Q: How can a nanobody grip a surface that mixes charged side chains, hydrophobic patches and exposed backbone, when burying a polar group means replacing the water around it? That is the problem posed by this site on a ribosomal protein eL8/eL30/eS12/Gadd45 domain-containing protein from Selenomonadaceae.

The target sequence is MDARMESRIENLLSMAARARRIVSGAFMAEETLRKGRGKYLLLAADAAEETKRKFLDMAERDRVPHVELMTTERLGRCLGKEYRAVAVLIDSGFAERLGAYLHEISTGVD

The starting nanobody is EVQLVESGGGVVQPGGSLRLSCVASRIRIRNYITAWYRQTPGNQRDWLATIISASETYYADSVKGRFTVSRDNAKNTVYLQMNSLRPEDTALYYCRDVYKSYWGQGTLVTVSS

Folding the sequences together gives this model.
Amino acid sequence: MDARMESRIENLLSMAARARRIVSGAFMAEETLRKGRGKYLLLAADAAEETKRKFLDMAERDRVPHVELMTTERLGRCLGKEYRAVAVLIDSGFAERLGAYLHEISTGVD
Amino acid sequence: EVQLVESGGGVVQPGGSLRLSCVASRIRIRNYITAWYRQTPGNQRDWLATIISASETYYADSVKGRFTVSRDNAKNTVYLQMNSLRPEDTALYYCRDVYKSYWGQGTLVTVSS
Repeated sequence: MDARMESRIENLLSMAARARRIVSGAFMAEETLRKGRGKYLLLAADAAEETKRKFLDMAERDRVPHVELMTTERLGRCLGKEYRAVAVLIDSGFAERLGAYLHEISTGVD
Repeated sequence: EVQLVESGGGVVQPGGSLRLSCVASRIRIRNYITAWYRQTPGNQRDWLATIISASETYYADSVKGRFTVSRDNAKNTVYLQMNSLRPEDTALYYCRDVYKSYWGQGTLVTVSS
């Protein structure tokens, strides 16, 4: 994905973090998904495979949209943290905007 | 290195059906956004369908109702089911991992009598 597309997604996630509409880290993400509050799951590409499998299984069971993006370092930075392997949007507005960005990206060709 | 390999193309009569397959290696397709495109000689690739998750699919107007995108995570495969095929559907069909921008080599579909 080119830098412009990643920057739009990073800005959206940073806005969600400032608005307190995204949770991150394994404990908070798991609790959020178990309670049915998750609207979109994000996984860092370099997260441990065991971690990815766990959260993907949870999201697929509950039909929560999900995507693998960024490194743990970049995802953490978007959220004002050091490193984050997993994050969950808890606001349908931010989740819908993320889905729309990903769809828009998919309709283009390089 | 990630590879996407399309298959299932061939020659079919108008009104026929084909199912294309996109098999991924070195990535888990369940984690990624996969899209289908087609290209005719002298033209740009046209987007057809996108699958983001089992419940999140999108279609171009030209194929909506005739084409269905799906995936089988156990086989690491995304499918494009094409029904009611028309001569204008003749093209080289590609799948793509949208985020990393990995492309397959394409599979040819020819719709003619």

A: It needs to match both shape and polarity. All structures and binding effects described here are computed predictions rather than measurements. Numbering runs sequentially along each chain, not by an antibody scheme. Each candidate carries mutations in the nanobody and is compared with the incumbent, the best design so far.

Q: In CDR3, Arg96 hydrogen-bonds to the backbone of target Gly108. What does Arg96 to Ser do?

A: Predicted affinity falls, and the candidate has no reliable docking position. Serine is probably too short to reach that backbone.

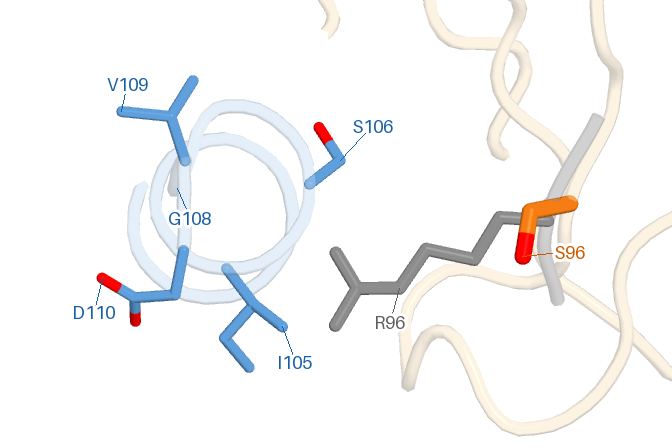
Arg96 to Ser near target Gly108 and Val109, with the old side chain gray, the new one orange and target residues blue. Dashes in these pictures mark polar contacts in a single prediction; the text goes by what most predictions agree on, which may be fewer bonds.

Q: Tyr58 in CDR2 rests against target His103. What about Tyr58 to Arg?

A: This is expected to be a weaker binder, and its placement is uncertain. A flexible, charged chain may be a poor substitute for the phenol ring.

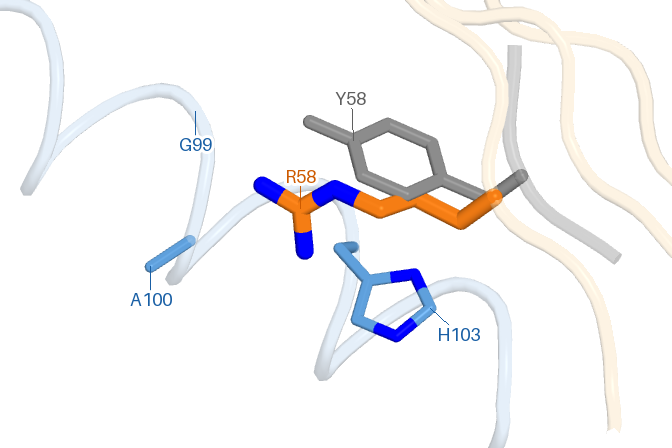
Tyr58 to Arg beside target Gly99, Ala100 and His103.

Q: Asn31 in CDR1 lies against target Glu68 and hydrogen-bonds to it, including backbone to backbone. What follows from Asn31 to Gly?

A: The modelled interface improves greatly, making this the incumbent. Only the backbone bond remains at that position. Glycine may let the loop settle against the target's strand with less crowding or strain.

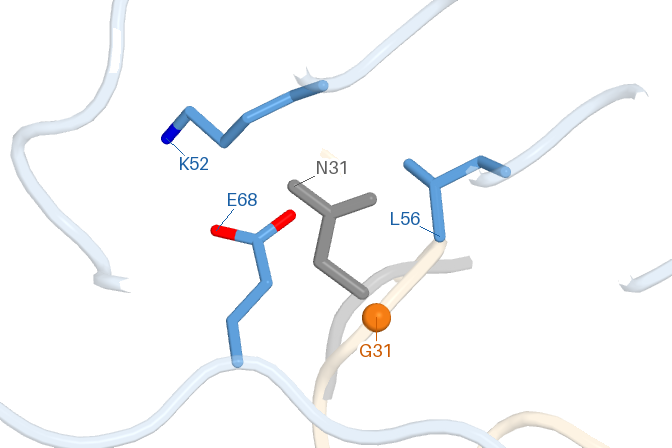
Asn31 to Gly with target Lys52, Leu56 and Glu68.

Q: Back at Tyr58, still against target His103, how does Tyr58 to Phe fare?

A: Predicted affinity falls sharply. The nanobody shifts, and Phe58 finds no lasting partner. Arg96 loses contact with target Val109, and Tyr99 loses a backbone bond to target Met1. The hydroxyl seems to matter, though the contacts do not show why.

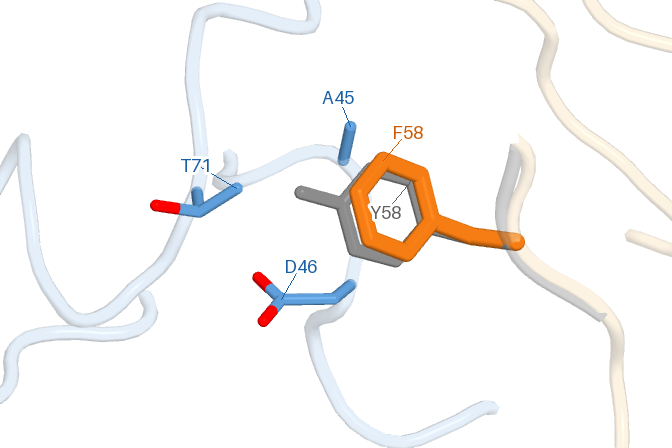
Tyr58 to Phe, with the old binder laid onto the new pose, near target Ala45, Asp46 and Thr71.

Q: Gly31 has its backbone bond to target Glu68, which neighboring Tyr32 also touches. Suppose Gly31 to Gln comes with Tyr32 to His?

A: The modelled interface deteriorates badly. Gln31 touches target Leu56 and hydrogen-bonds to Glu68, but the backbone pairing is gone and His32 only grazes Glu68. Ser55 gains a bond to the backbone of target Arg63. The lost pairing could be costly, but either mutation may be responsible.

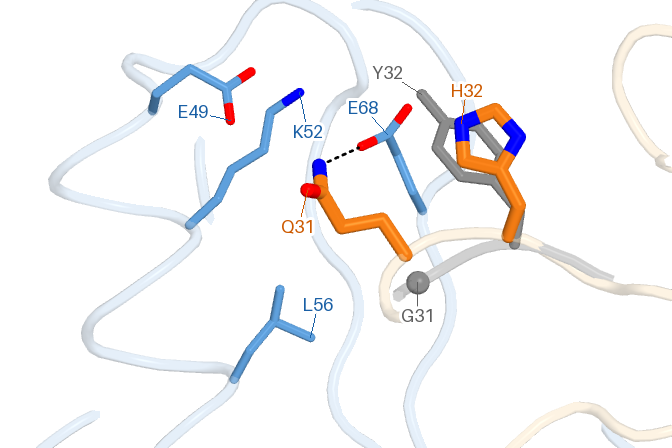
Gly31 to Gln and Tyr32 to His near target Leu56 and Glu68.

Q: Ser53 in CDR2 touches target His66 and hydrogen-bonds to its backbone. What happens with Ser53 to Arg?

A: A much weaker binder is expected, with no dependable placement. Arginine probably fits poorly where a small hydroxyl approaches the strand so closely.

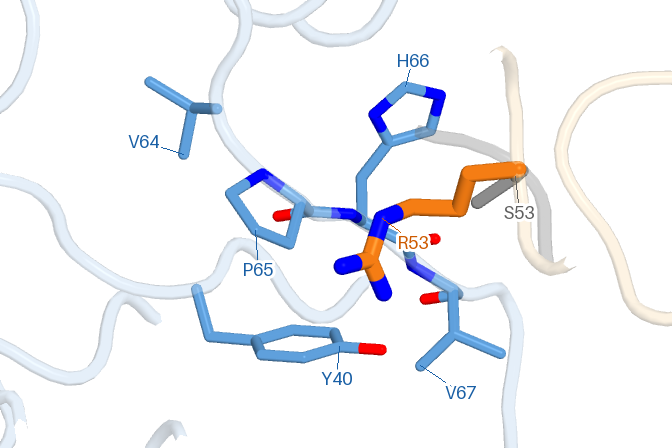
Ser53 to Arg, laid onto the earlier design's pose, near target Pro65, His66 and Val67.

Q: And Gly31 to Lys with Ser53 to His, changing the residues that bond to the backbones of target Glu68 and His66?

A: Predicted affinity drops steeply, and the docking is unresolved. Lysine might seem suited to glutamate, but both mutations add bulk along the strand, which may obstruct it. Their effects cannot be separated here.

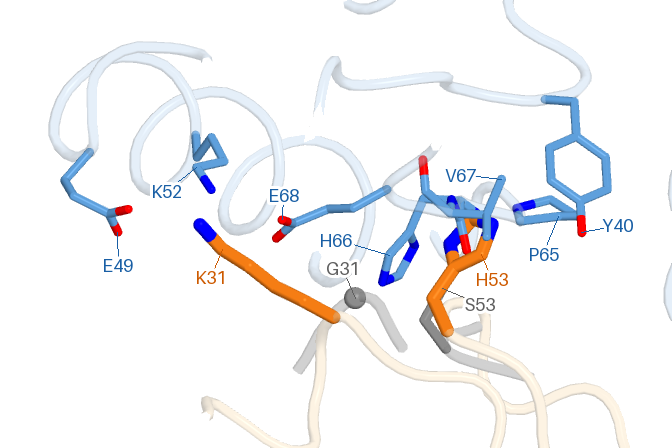
Gly31 to Lys and Ser53 to His, laid onto the earlier design's pose, near target His66 and Glu68.

Q: What if Tyr58 to Glu replaces the ring beside target His103 with an acid?

A: The modelled interface deteriorates severely, leaving no trustworthy arrangement. Since neither charge nor a plain ring substitutes, the position seems to favor tyrosine's combination of ring and hydroxyl.

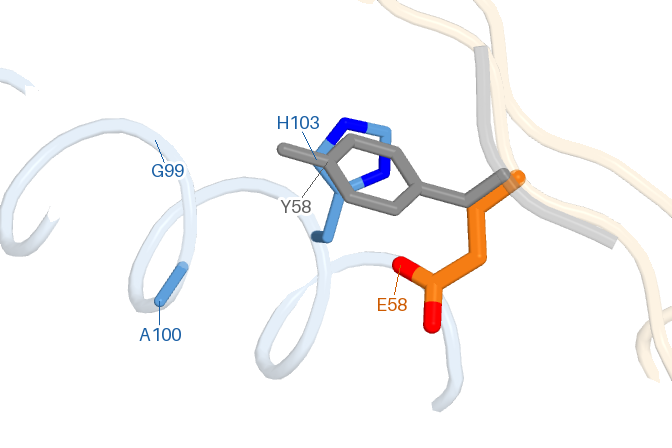
Tyr58 to Glu beside target Gly99, Ala100 and His103.

Q: In CDR3, Arg96 contacts target Gly108 and Val109, while Tyr99 lies against target Met1 and Leu69 and pairs with the Met1 backbone. What of Arg96 to Pro with Tyr99 to Arg?

A: The candidate is expected to be a far weaker binder. Pro96 has no persistent contact, Arg99 retains only a touch on Met1, and Tyr32 leaves target Glu68. New contacts from Trp47 to target Ser106 and from Lys100 to the Gly108 backbone do not compensate. Proline may distort the loop, and arginine may cover the hydrophobic patch poorly.

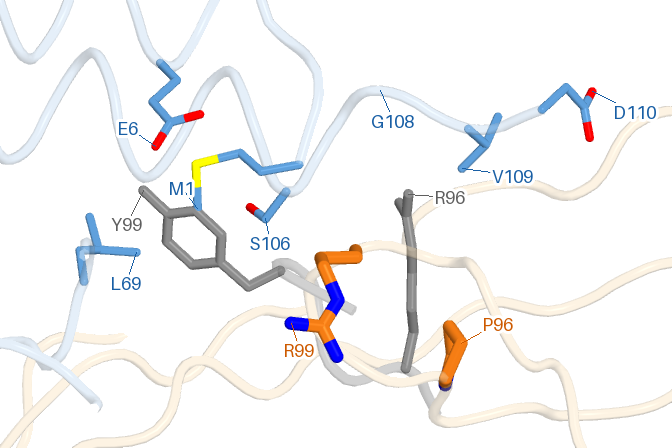
Arg96 to Pro and Tyr99 to Arg with target Met1, Leu69, Gly108 and Val109.

Q: What does Gly31 to Asp do alone, at the backbone pairing with target Glu68?

A: Predicted affinity falls a long way. The pairing disappears and Asp31 sits against Glu68, where the negative charges probably repel. Elsewhere, Arg71 gains a salt bridge to target Glu60, but Arg28 approaches the similarly charged target Arg53.

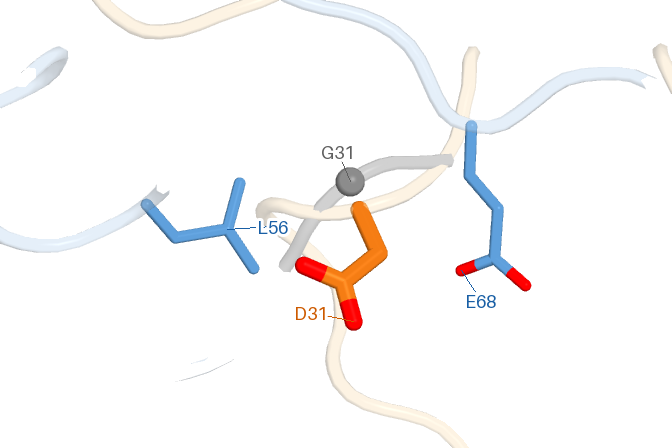
Gly31 to Asp beside target Leu56 and Glu68.

Q: The nanobody's Glu56, in CDR2, hydrogen-bonds to target Tyr40. What comes of Glu56 to Gly?

A: Predicted affinity is essentially unchanged, and the incumbent stays. Gly56 makes no regular contact and Arg96 leaves target Val109, while Arg30 gains a backbone hydrogen bond with target His66. The Tyr40 bond may be worth little, or the changes may cancel.

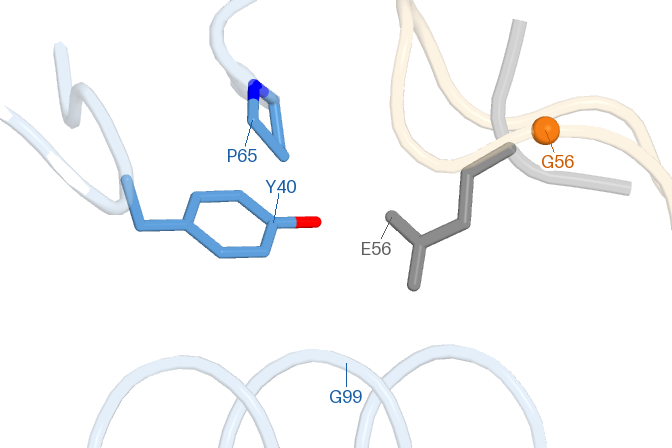
Glu56 to Gly near target Tyr40, Pro65 and Gly99.

Q: How about Ser53 to His by itself, where serine bonds to the backbone of target His66?

A: The modelled interface deteriorates. His53 lies against target Pro65 and His66, and Ile52 gains contact with target Val67, but the hydrogen bond is lost. As with arginine, a larger side chain seems a poor trade for serine's close fit.

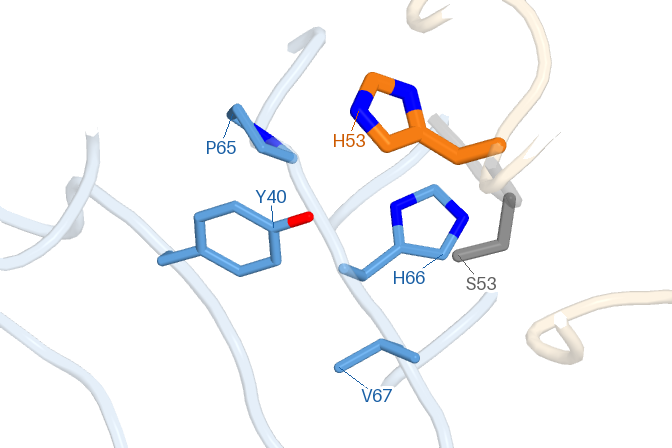
Ser53 to His with target Pro65, His66 and Val67.

Q: Consider Gly31 to Tyr with Tyr58 to Phe, at the contacts with target Glu68 and His103 respectively.

A: This pair is expected to be a much weaker binder. Yet Tyr31 keeps the backbone pairing, hydrogen-bonds to target Glu49 and touches target Lys52, Leu56 and Glu68. Phe58 stays on His103, and Glu56 meets target Pro65. These contacts do not explain the result. Tyr58 to Phe is already damaging alone, so Tyr31's own effect is unclear.

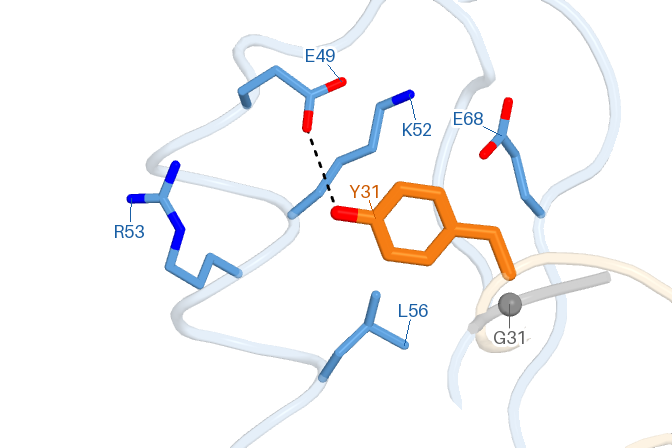
Gly31 to Tyr near target Glu49, Lys52, Leu56 and Glu68.

Q: Thr50 in CDR2 sits against target Ser106 and hydrogen-bonds to it. What is the effect of Thr50 to Arg?

A: Predicted affinity falls heavily, and no convincing placement emerges. A long, charged side chain probably has too little room against this helix.

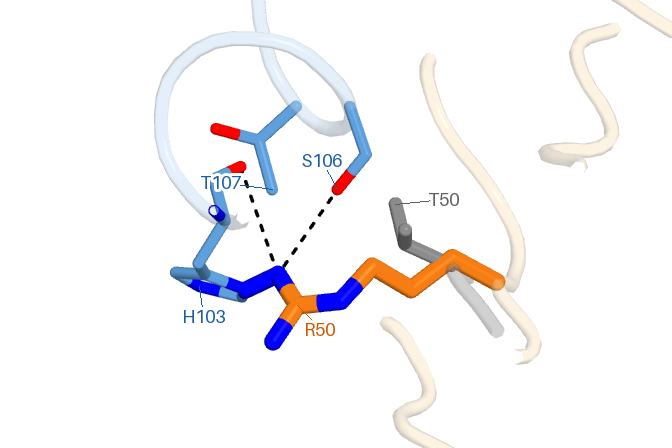
Thr50 to Arg beside target His103, Ser106 and Thr107.

Q: Arg30 in CDR1 touches target Leu56 and forms salt bridges with target Asp57 and Glu60. Ala54 in CDR2 touches target Pro65. What about Arg30 to Leu with Ala54 to Gly?

A: A weaker binder is expected. Leu30 touches Leu56 and Glu60 and makes a backbone bond with target His66, but cannot form salt bridges. Gly54 only brushes Glu60 and His66. Arg71 pairs with Glu60, while Arg28 presses against target Arg53. Poorer charge matching is a plausible cause, although the glycine may contribute.

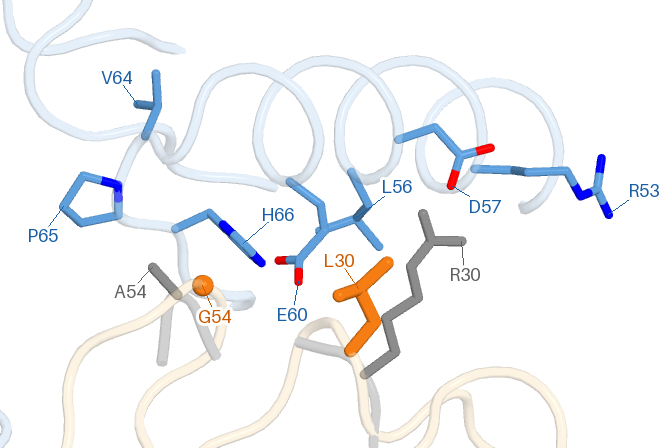
Arg30 to Leu and Ala54 to Gly near target Leu56, Asp57, Glu60 and Pro65.

Q: Ser101 in CDR3 has no consistent contact with the target. What does Ser101 to Asn bring?

A: Predicted affinity rises, and this becomes the incumbent. Asn101 just reaches target Asp110, and Ile52 now rests against target Val67. So faint a new touch hardly explains the gain, which may come from a subtle change in how the nanobody sits.

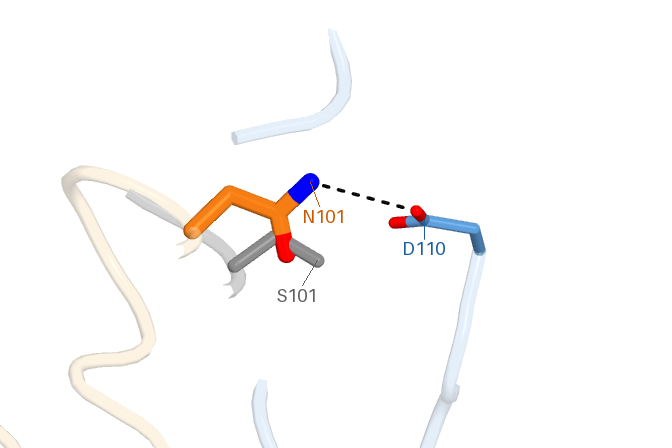
Ser101 to Asn near target Asp110.

Q: Ile33 in CDR1 nestles against target Val67 and Leu102. How does Ile33 to Gln compare?

A: The modelled interface deteriorates markedly. Gln33 touches Leu102 and hydrogen-bonds to its backbone, but loses Val67. That bond probably cannot repay the cost of putting an amide into a hydrophobic patch.

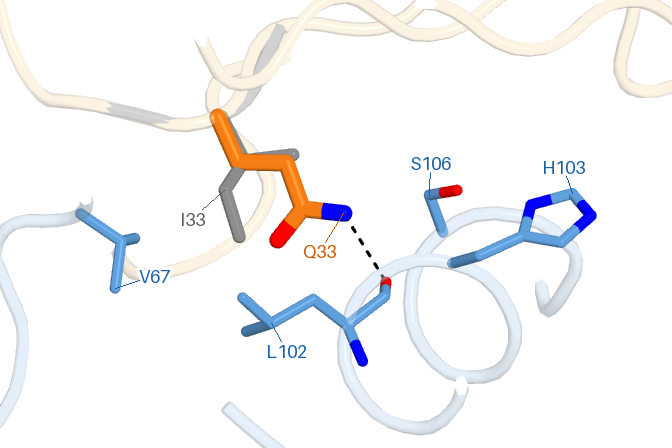
Ile33 to Gln with target Val67 and Leu102.

Q: Arg96 still contacts target Gly108 and Val109. Tyr99 touches target Met1 and Leu69 and bonds to the backbones of Met1 and Met70. What of Arg96 to Lys with Tyr99 to Leu?

A: Predicted affinity falls. Lys96 only skims Gly108 and target Asp110, and Leu99 keeps the Met1 contacts but loses Leu69 and Met70. Tyr37 gains a bond to the Gly108 backbone, while Ile52 leaves target Val67. Keeping charge and hydrophobicity seems insufficient without the original reach and hydrogen bonds, though neither mutation is isolated.

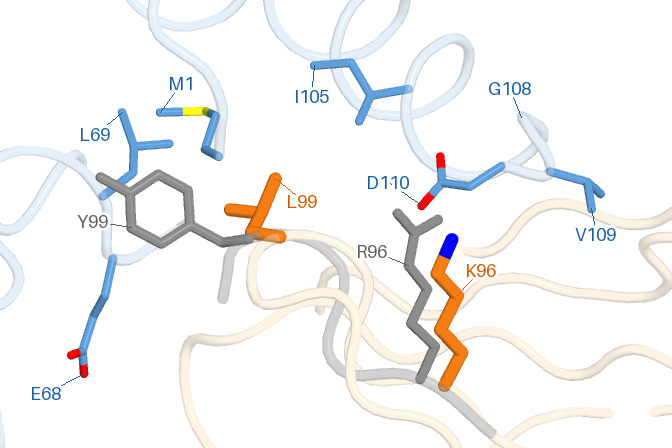
Arg96 to Lys and Tyr99 to Leu near target Met1, Leu69, Gly108 and Asp110.

Q: Ser55 in CDR2 lightly brushes target Arg63, and Lys100 in CDR3 has no stable partner. What happens with Ser55 to Pro and Lys100 to Arg?

A: The modelled interface improves, and the candidate becomes the incumbent. Pro55 still only brushes Arg63 and Arg100 has no stable partner either, so contacts offer no explanation. Proline might stiffen CDR2 in a useful shape, but neither mutation can be credited alone.

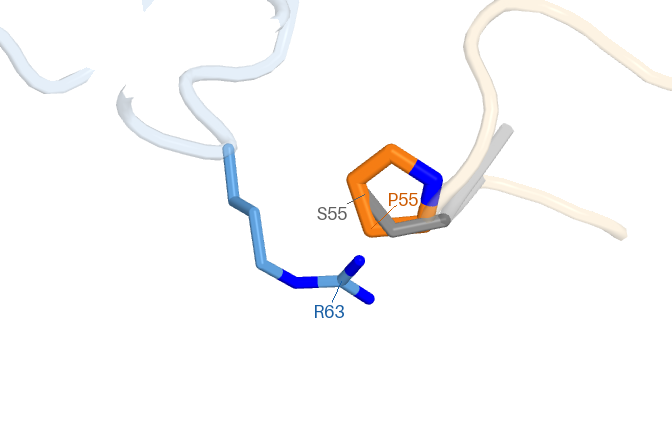
Ser55 to Pro near target Arg63.

Q: Which design is best overall?

A: That last incumbent, carrying Asn31 to Gly, Ser55 to Pro, Lys100 to Arg and Ser101 to Asn. It is expected to be a far stronger binder than the starting nanobody, and its interface is predicted with confidence.

Its sequence is EVQLVESGGGVVQPGGSLRLSCVASRIRIRGYITAWYRQTPGNQRDWLATIISAPETYYADSVKGRFTVSRDNAKNTVYLQMNSLRPEDTALYYCRDVYRNYWGQGTLVTVSS

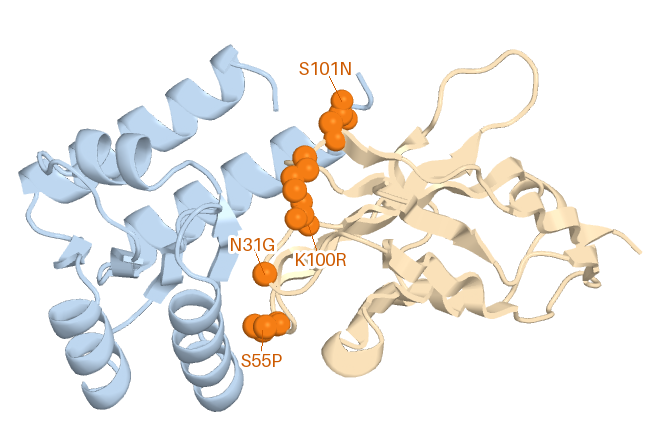
The whole final complex, with the target pale blue, the binder pale orange and side chains that differ from the start as orange spheres.

Q: What does this target want from a binder?

A: The predictions favor small residues along the target strand from His66 to Glu68: glycine at binder position 31 for backbone pairing, and serine at 53. They favor hydrophobic Ile33 against target Val67 and Leu102, compact Thr50 at target Ser106, and Tyr58, hydroxyl included, at target His103. Arg96 suits the backbone of target Gly108. On less direct evidence, from paired mutations, Arg30 suits target Asp57 and Glu60, and Tyr99 suits the patch around target Met1 and Leu69.

They disfavor an acid beside target Glu68, bulk at binder positions 50 and 53, and a polar side chain at 33. Extra contacts alone do not ensure higher predicted affinity. With the central contacts preserved, the predictions leave room for gains at the rim, as with Asn101 and the pair Pro55 and Arg100.